The target is the S26 family signal peptidase from Hyphomonas chukchiensis.

Target sequence: MDGVSRGDLVVSNLPEEASKLASERHYLAPGIPVIKTVRALDGDRVCEIDGVLEINGAPTVRLLPADRLGRALPSPWKGCSQLQPGEVLLLSDRTPDSFDGRYFGAVRKSDIVGQAVWLGGAGKQPVEDGFEESGMRPEVT

Starting binder sequence: RWIVAVADFDDSPEEAEANLRRHTGAERVEPLGSEQLSANVRVSRYRLTFRDGSTREAEVYEFR

Folding the sequences together gives this model.
Amino acid sequence: MDGVSRGDLVVSNLPEEASKLASERHYLAPGIPVIKTVRALDGDRVCEIDGVLEINGAPTVRLLPADRLGRALPSPWKGCSQLQPGEVLLLSDRTPDSFDGRYFGAVRKSDIVGQAVWLGGAGKQPVEDGFEESGMRPEVT
Amino acid sequence: RWIVAVADFDDSPEEAEANLRRHTGAERVEPLGSEQLSANVRVSRYRLTFRDGSTREAEVYEFR
Repeated sequence: MDGVSRGDLVVSNLPEEASKLASERHYLAPGIPVIKTVRALDGDRVCEIDGVLEINGAPTVRLLPADRLGRALPSPWKGCSQLQPGEVLLLSDRTPDSFDGRYFGAVRKSDIVGQAVWLGGAGKQPVEDGFEESGMRPEVT
Repeated sequence: RWIVAVADFDDSPEEAEANLRRHTGAERVEPLGSEQLSANVRVSRYRLTFRDGSTREAEVYEFR
């Protein structure tokens, strides 16, 4: 996928392991992509410190220890990691219970379907998730 | 190369095609079919024909 930049809104498939977890927990049906924002690219350093995800030292999002049903969420960023070539961190920053890269780690650029372009009616913005009736954020009403 | 777009479920087929034409500059938009991926997500595919005779395909994701 050419031209992925920080701040881009993208449609992405989930990595296989993340897709399996989301399906088992009913966060998202199998094969359904998500819409998230690119928050980090190769060369960026991502750390989890005291339940907060930092990108290059800047606090960005809070991590939940468990979903709404009390099931533990993965913690891939403990001990800090630097993103490798082809790795992309996708987040929905303004959604506290987003199922995104804070829990499933980086996606590959090859997982990204493309940059999202909003076509909808006046003033509306796309919802940044694909959650269904689950222990993570349900569909936005 | 695919053009990926996101739209509201509430758009009529006519509105969706008009919006796609406006955003892409395509001279003609031909629907290729739709698939309901889940209760909350539908994807529709289109062939776009441009003035120079070139064509491209677009996927429009509608999230609820």

All structures and binding effects here are model predictions, and experiments might show something different.

## Candidate 1

The starting binder, the first template, received D11L, E14A and L37P. Its loop residue Asp11 grazed the target's Leu119 and Gly120, helical Glu14 had no steady partner, and loop residue Leu37 lay against the target's Ile32.

Predicted binding went down. No reliable pose emerged, so the contacts could not explain the loss.

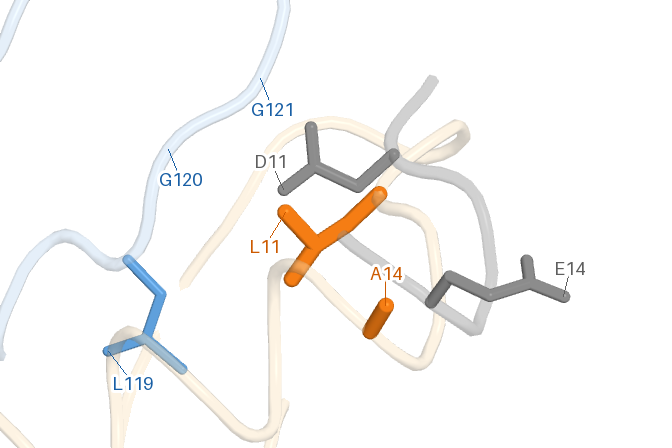
D11L and E14A near the target's Leu119, Gly120 and Gly121, with old side chains gray, new ones orange and target residues blue. Here and below, any dashes link polar atoms that lie close in one sampled model; the discussion ignores those that don't recur across predictions.

## Candidate 2

E59D, F63I and R64M altered the binder's fourth strand and tail. Glu59 brushed the target's Val113, Phe63 brushed its Pro33 and Ile35, and Arg64 had no lasting contact.

The predicted grip was about unchanged. Ile63 settled against the target's Gly130 and Phe131, while Asp59 and Met64 stayed peripheral, suggesting that little depended on this edge.

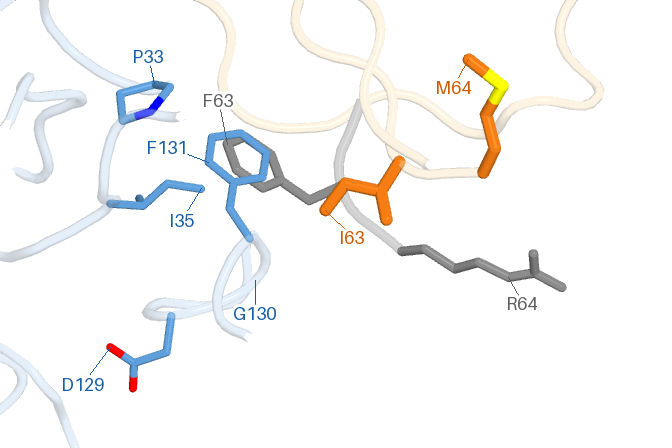
F63I and R64M with the target's Pro33, Ile35, Gly130 and Phe131.

## Candidate 3

D11L was paired with N40D, both in loops. Asp11 skimmed the target's Leu119 and Gly120; Asn40 had no steady partner.

The complex was predicted to form about as readily. Leu11 only grazed the target's Leu119, probably burying too little surface to matter. The binder's Val4 gained a backbone hydrogen bond to the target's Gln115, while the binder's Tyr61 lost the target's Val11.

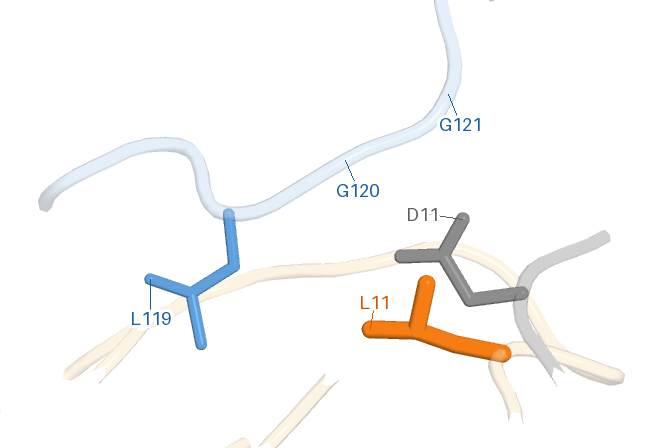
D11L beside the target's Leu119, Gly120 and Gly121.

## Candidate 4

Next came R1V, D11E and Y61D. Arg1 had no regular contact, Asp11 lightly touched the target's Leu119 and Gly120, and Tyr61, on strand 4, rested against the target's Val11 and Pro33.

Modelled binding fell, and the pose became uncertain. A carboxylate is costly to bury against nonpolar residues, making Y61D the likeliest cause, though it was not isolated.

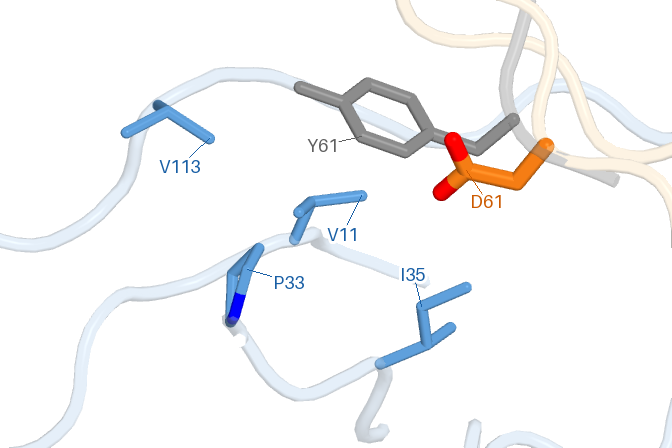
Y61D with the target's Val11, Pro33, Ile35 and Val113.

## Candidate 5

A7Q and L37F enlarged two side chains. Ala7, on strand 1, brushed the target's Trp118 and Leu119, and Leu37 leaned on its Ile32.

Grafting these onto the template loosened the predicted grip. Crowding was conceivable, but without a dependable pose the cause stayed open.

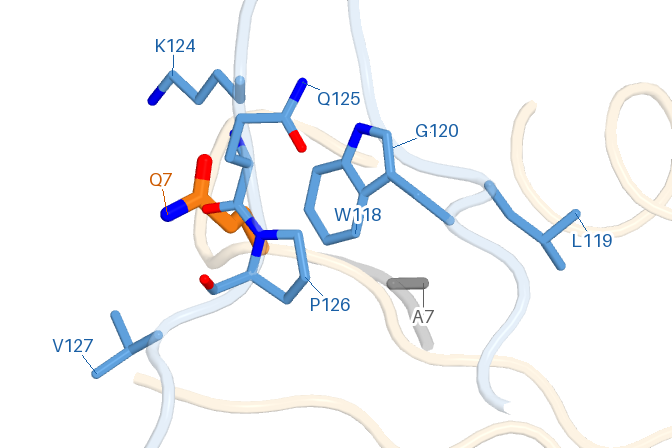
A7Q, laid onto the template's pose, near the target's Trp118, Leu119 and Gly120.

## Candidate 6

This candidate carried V6Y, E59I and F63W. Val6, on strand 1, touched the target's Ile35 and Trp118 and formed backbone hydrogen bonds with its Val117 and Leu119. Glu59 grazed the target's Val113, and Phe63 its Pro33 and Ile35.

The complex was expected to form about as readily. Tyr6 kept valine's contacts, plausibly because strand pairing uses the backbone and the ring had room. Trp63 reached the target's Phe131, and Ile59 had no steady partner. The binder's His23 gained a hydrogen bond to the target's Trp118 backbone, but its Ser38 and Tyr61 lost the target's Ile32 and Val11, respectively.

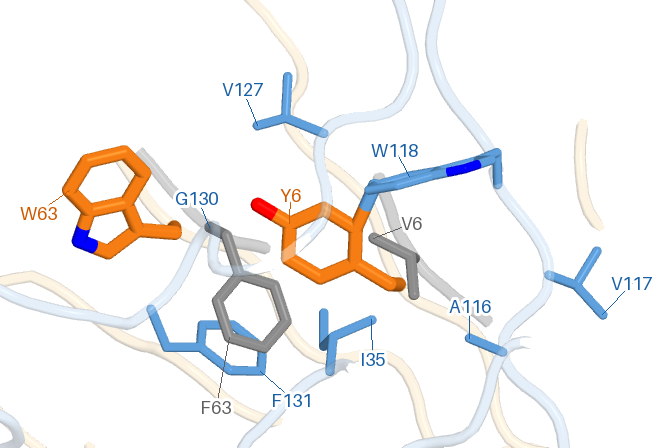
V6Y and F63W with the target's Ile35, Val117, Trp118 and Phe131.

## Candidate 7

The swaps were A7H, V41M and E59Y. Ala7 skimmed the target's Trp118 and Leu119, Val41 on strand 3 met its Ile32, and Glu59 brushed its Val113.

Computed binding stayed roughly put. Met41 kept the target's Ile32 and added Phe131, while His7 and Tyr59 remained marginal. The binder's Asp8 gained the target's Trp118, but its Ser38 and Val60 lost the target's Ile32 and Leu119, so gains and losses may have cancelled.

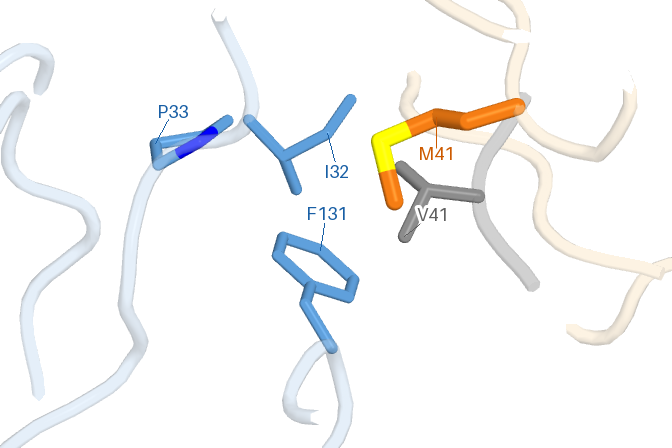
V41M with the target's Ile32, Pro33 and Phe131.

## Candidate 8

V4D, D11V and L20I came together. Val4, on strand 1, nestled against the target's Val11, Val113 and Gly114. Asp11 grazed the target's Leu119 and Gly120, and helical Leu20 pressed on that same leucine.

The predicted grip loosened, with no trustworthy pose. Aspartate suits neither a hydrophobic patch nor a strand, so V4D was a plausible culprit.

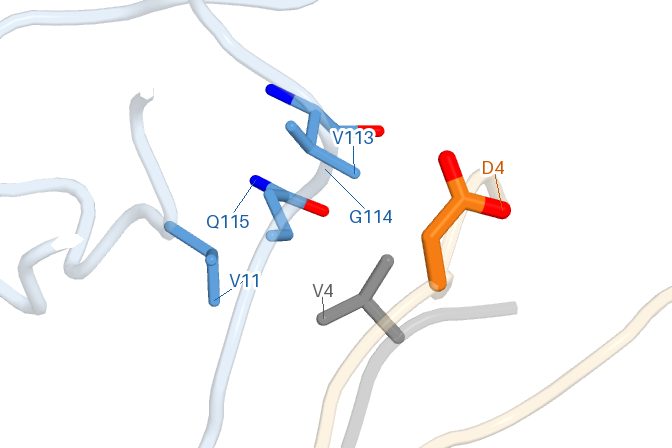
V4D with the target's Val11, Val113, Gly114 and Gln115.

## Candidate 9

D8R, D11L and G33S were combined. Asp8, on strand 1, formed a salt bridge with the target's Lys124, and Asp11 brushed its Leu119 and Gly120. Gly33, on strand 2, had no steady contact.

The complex was predicted to form more readily, and this became the template. Arg8 gave up the salt bridge but lay against the target's Trp118 and Gly121, with a backbone hydrogen bond to Gly120. Leu11 now sat firmly on the target's Leu119 and Gly120, and Ser33 stayed clear. The binder's Ala5 gained the target's Val117, while its Val41 lost the target's Ile32.

Arginine's long side chain can lie along an aromatic ring, which may have helped seat the neighbouring loop. D11L had done little in candidate 3, but no swap was tested alone.

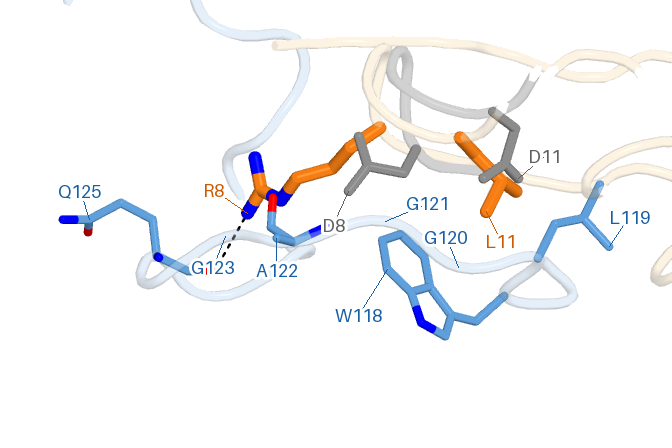
D8R and D11L with the target's Trp118, Leu119, Gly120 and Gly121.

## Candidate 10

The new template received V4Y, L20H and Y61M. Val4 touched the target's Val11, Val113 and Gly114, with a backbone hydrogen bond to Val117. Leu20 met the target's Leu119, and Tyr61 its Val11, Pro33 and Phe131.

Predicted binding dropped sharply, leaving no credible pose. All three swaps reshaped hydrophobic contacts, and any could have spoiled the fit.

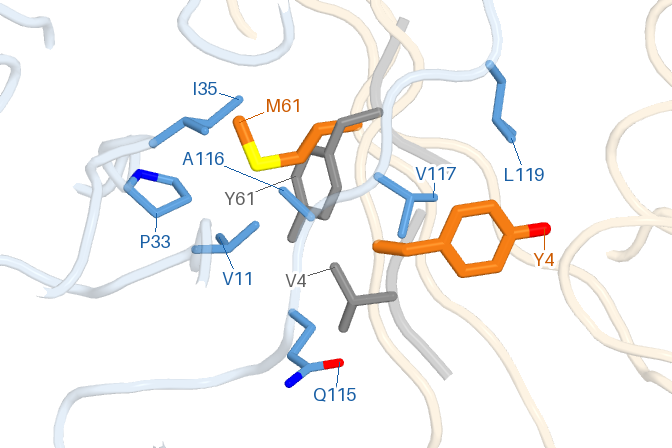
V4Y and Y61M with the target's Val11, Pro33, Ile35 and Val117.

## Candidate 11

V4W, R8H and Y61W introduced new rings. Val4 and Tyr61 both touched the target's Val11, and Arg8 lay along its Trp118 and Gly121.

The modelled grip weakened, and placement was uncertain. Two tryptophans may have crowded the same patch, or histidine may have lacked arginine's reach.

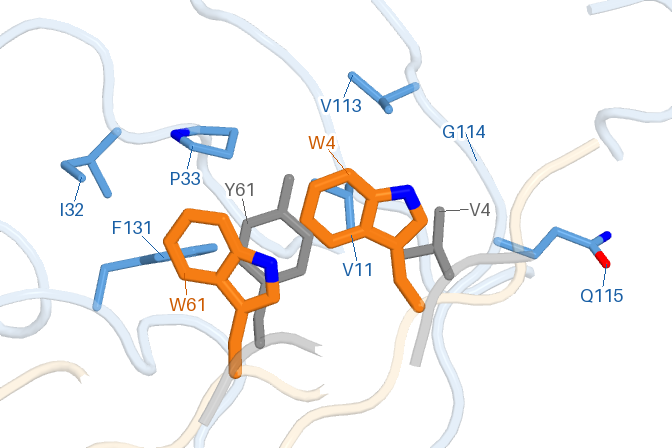
V4W and Y61W around the target's Val11, Pro33 and Val113.

## Candidate 12

E15A and E59L removed two negative charges. Helical Glu15 had no steady partner, and Glu59 grazed the target's Val113.

The complex was expected to form more readily, and both swaps entered the template. The contacts did not explain this: Ala15 stayed clear, and Leu59 still only grazed the target's Val113. Alanine may have steadied the helix, since earlier candidates with aspartate, isoleucine or tyrosine at position 59 had shown no gain.

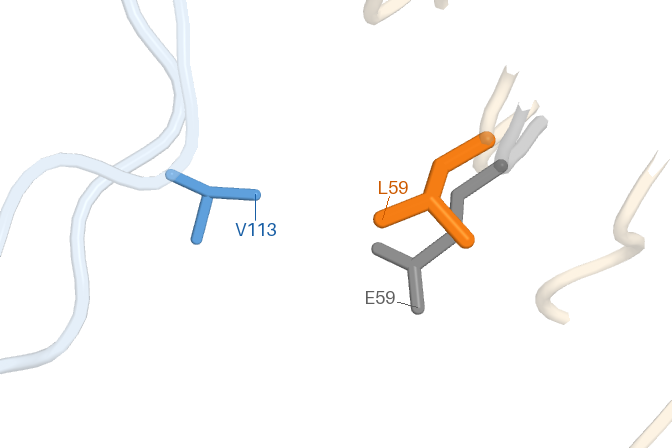
E59L beside the target's Val113.

## Candidate 13

D10H accompanied Y61L. Loop residue Asp10 touched the target's Ala122 and hydrogen-bonded to its backbone, while Tyr61 covered the target's Val11, Pro33 and Phe131.

Computed binding fell steeply, with no reliable pose. Leucine is hydrophobic but lacks tyrosine's flat ring, so shape may have mattered, although losing Asp10's hydrogen bond could also have contributed.

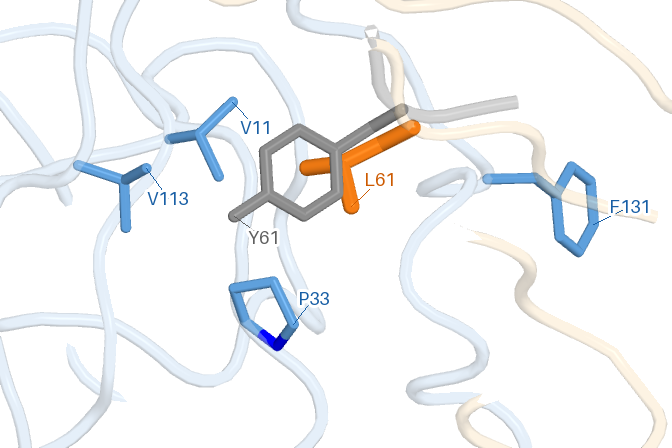
Y61L with the target's Val11, Pro33, Val113 and Phe131.

## Candidate 14

Here the swaps were V4R, L11M and L20A. Val4 sat among the target's Val11, Val113, Gly114 and Ala116, while Leu11 and Leu20 both touched its Leu119.

The predicted grip loosened greatly, and no dependable pose remained. Arginine probably fitted the compact nonpolar site poorly, and Ala20 may have left a gap in the binder's core or interface.

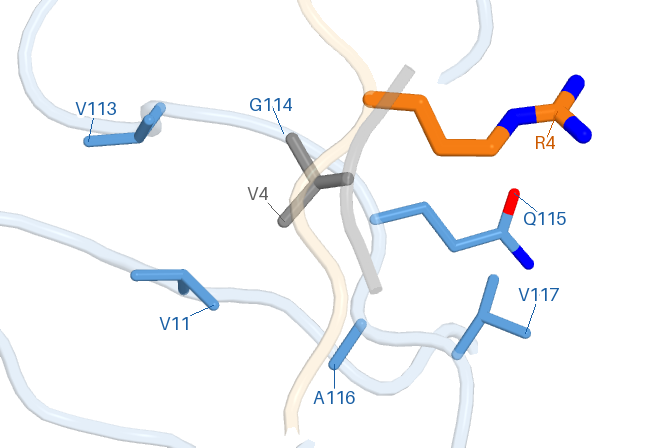
V4R with the target's Val11, Val113, Gly114 and Ala116.

## Candidate 15

W2P, L37P and E62A followed. Trp2, near the N-terminus, and Glu62, on strand 4, had no steady partners; Leu37 leaned on the target's Ile32.

The complex was predicted to form more readily, so all three were carried forward. Pro37 kept the target's Ile32, while Pro2 and Ala62 stayed clear. The binder's Val41 and Tyr61 exchanged the target's Phe131 for Met136. The binder's Val6 gained the target's Ile35, and its Val4 lost the target's Ala116.

Prolines may have stiffened the loops, but L37P had also appeared in the weaker candidate 1 and could not be credited alone.

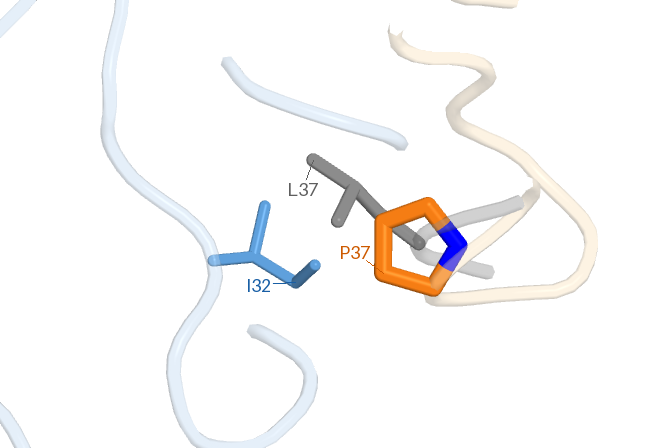
L37P beside the target's Ile32.

## Candidate 16

The template took A5F, R8Y and D10E. Ala5, on strand 1, touched the target's Val117 and Leu119. Arg8 met the target's Trp118, Gly121 and Lys124 and made a backbone hydrogen bond with Gly120. Asp10 skimmed the target's Gly121, Ala122 and Lys124.

Modelled binding went far down. Phe5 kept alanine's partners, but Tyr8 retained only the target's Trp118, and Glu10 had no steady contact. The binder's Leu11 lost the target's Gly121, although its Val6 gained the target's Phe131. A looser hold on the glycine-rich loop was the likely reason.

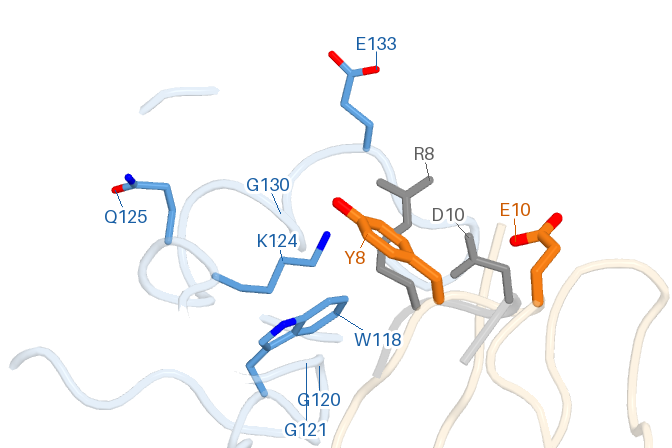
R8Y and D10E with the target's Trp118, Gly120, Gly121 and Lys124.

## Candidate 17

A5G, V60R and R64Y were introduced. Ala5 met the target's Val117 and Leu119, Val60 on strand 4 shared that leucine, and Arg64 made a backbone hydrogen bond with the target's Gly135.

The predicted grip became much looser. Gly5 only brushed its partners, Arg60 still touched the target's Leu119, and Tyr64 lost the hydrogen bond. The binder's Val6, His23 and Val41 also shed contacts, although its Arg1 gained hydrogen bonds to the target's backbone at Lys109 and Ile112. Glycine may have destabilized the pairing strand, and a charge beside Leu119 may have added to the cost.

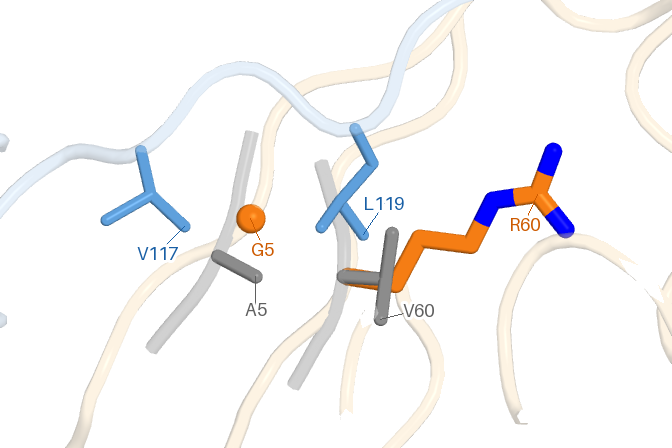
A5G and V60R with the target's Val117 and Leu119.

## Candidate 18

The swaps were N40R, Y61H and F63N. Asn40 grazed the target's Ser134 and Gly135. Tyr61 covered the target's Val11, Pro33 and Met136, and Phe63 its Ile35, Trp118 and Met136.

The complex was expected to form far less readily, and no convincing pose emerged. Smaller, more polar replacements for both aromatics probably broke up a hydrophobic cluster.

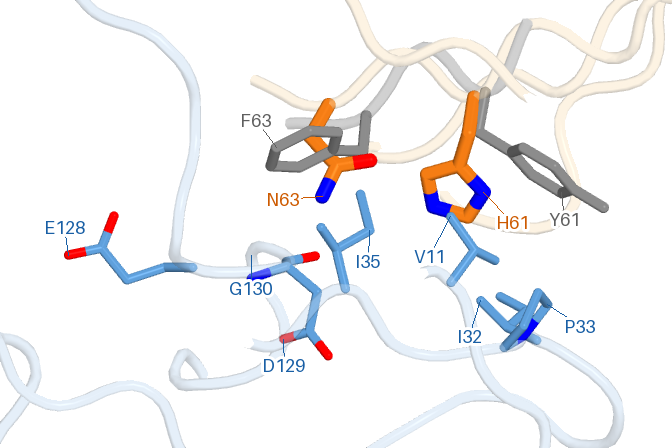
F63N and Y61H with the target's Val11, Ile32, Pro33 and Ile35.

## The resulting design

Candidate 15 was the best overall, carrying W2P, D8R, D11L, E15A, G33S, L37P, E59L and E62A. It was predicted to bind far better than the start, with a confidently modelled interface.

Final binder sequence: RPIVAVARFDLSPEAAEANLRRHTGAERVEPLSSEQPSANVRVSRYRLTFRDGSTREALVYAFR

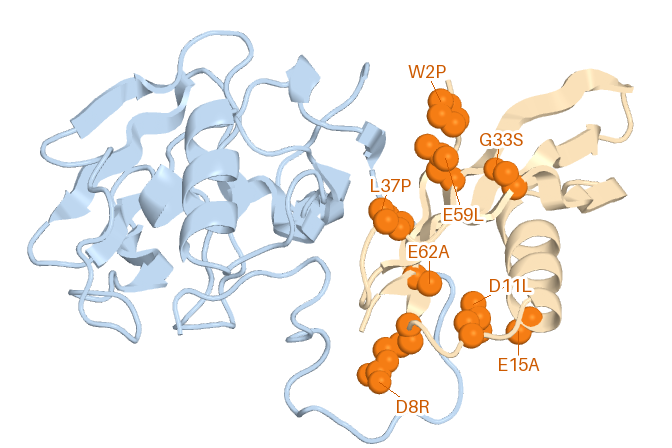
The whole final complex, with the target pale blue, the binder pale orange and side chains that differ from the start as orange spheres.

The predictions favored a binder strand whose Val4, Val6 and Arg8 paired through the backbone with the target's Val117, Leu119 and Gly120. Position 4 appeared to need a compact hydrophobic side chain, whereas position 6 tolerated tyrosine. Long arginine at position 8 and leucine at 11 suited the target's stretch from Trp118 to Gly121.

The binder's Ala5, Leu11, Leu20 and Val60 gave the target's Leu119 a nonpolar surround, and its Asn19 hydrogen-bonded to that residue's backbone. Alongside, the binder's Tyr61 and Phe63 covered the target's Val11, Pro33, Ile35, Trp118 and Met136, while its Pro37, Ser38 and Val41 met the target's Ile32.

Because swaps always came in groups, the cautions are inferences. The predictions favored avoiding charge or bulk at binder position 4, any tested replacement of Tyr61 or Leu20, histidine or tyrosine at 8, glycine at 5, charge at 60 and a small polar residue at 63.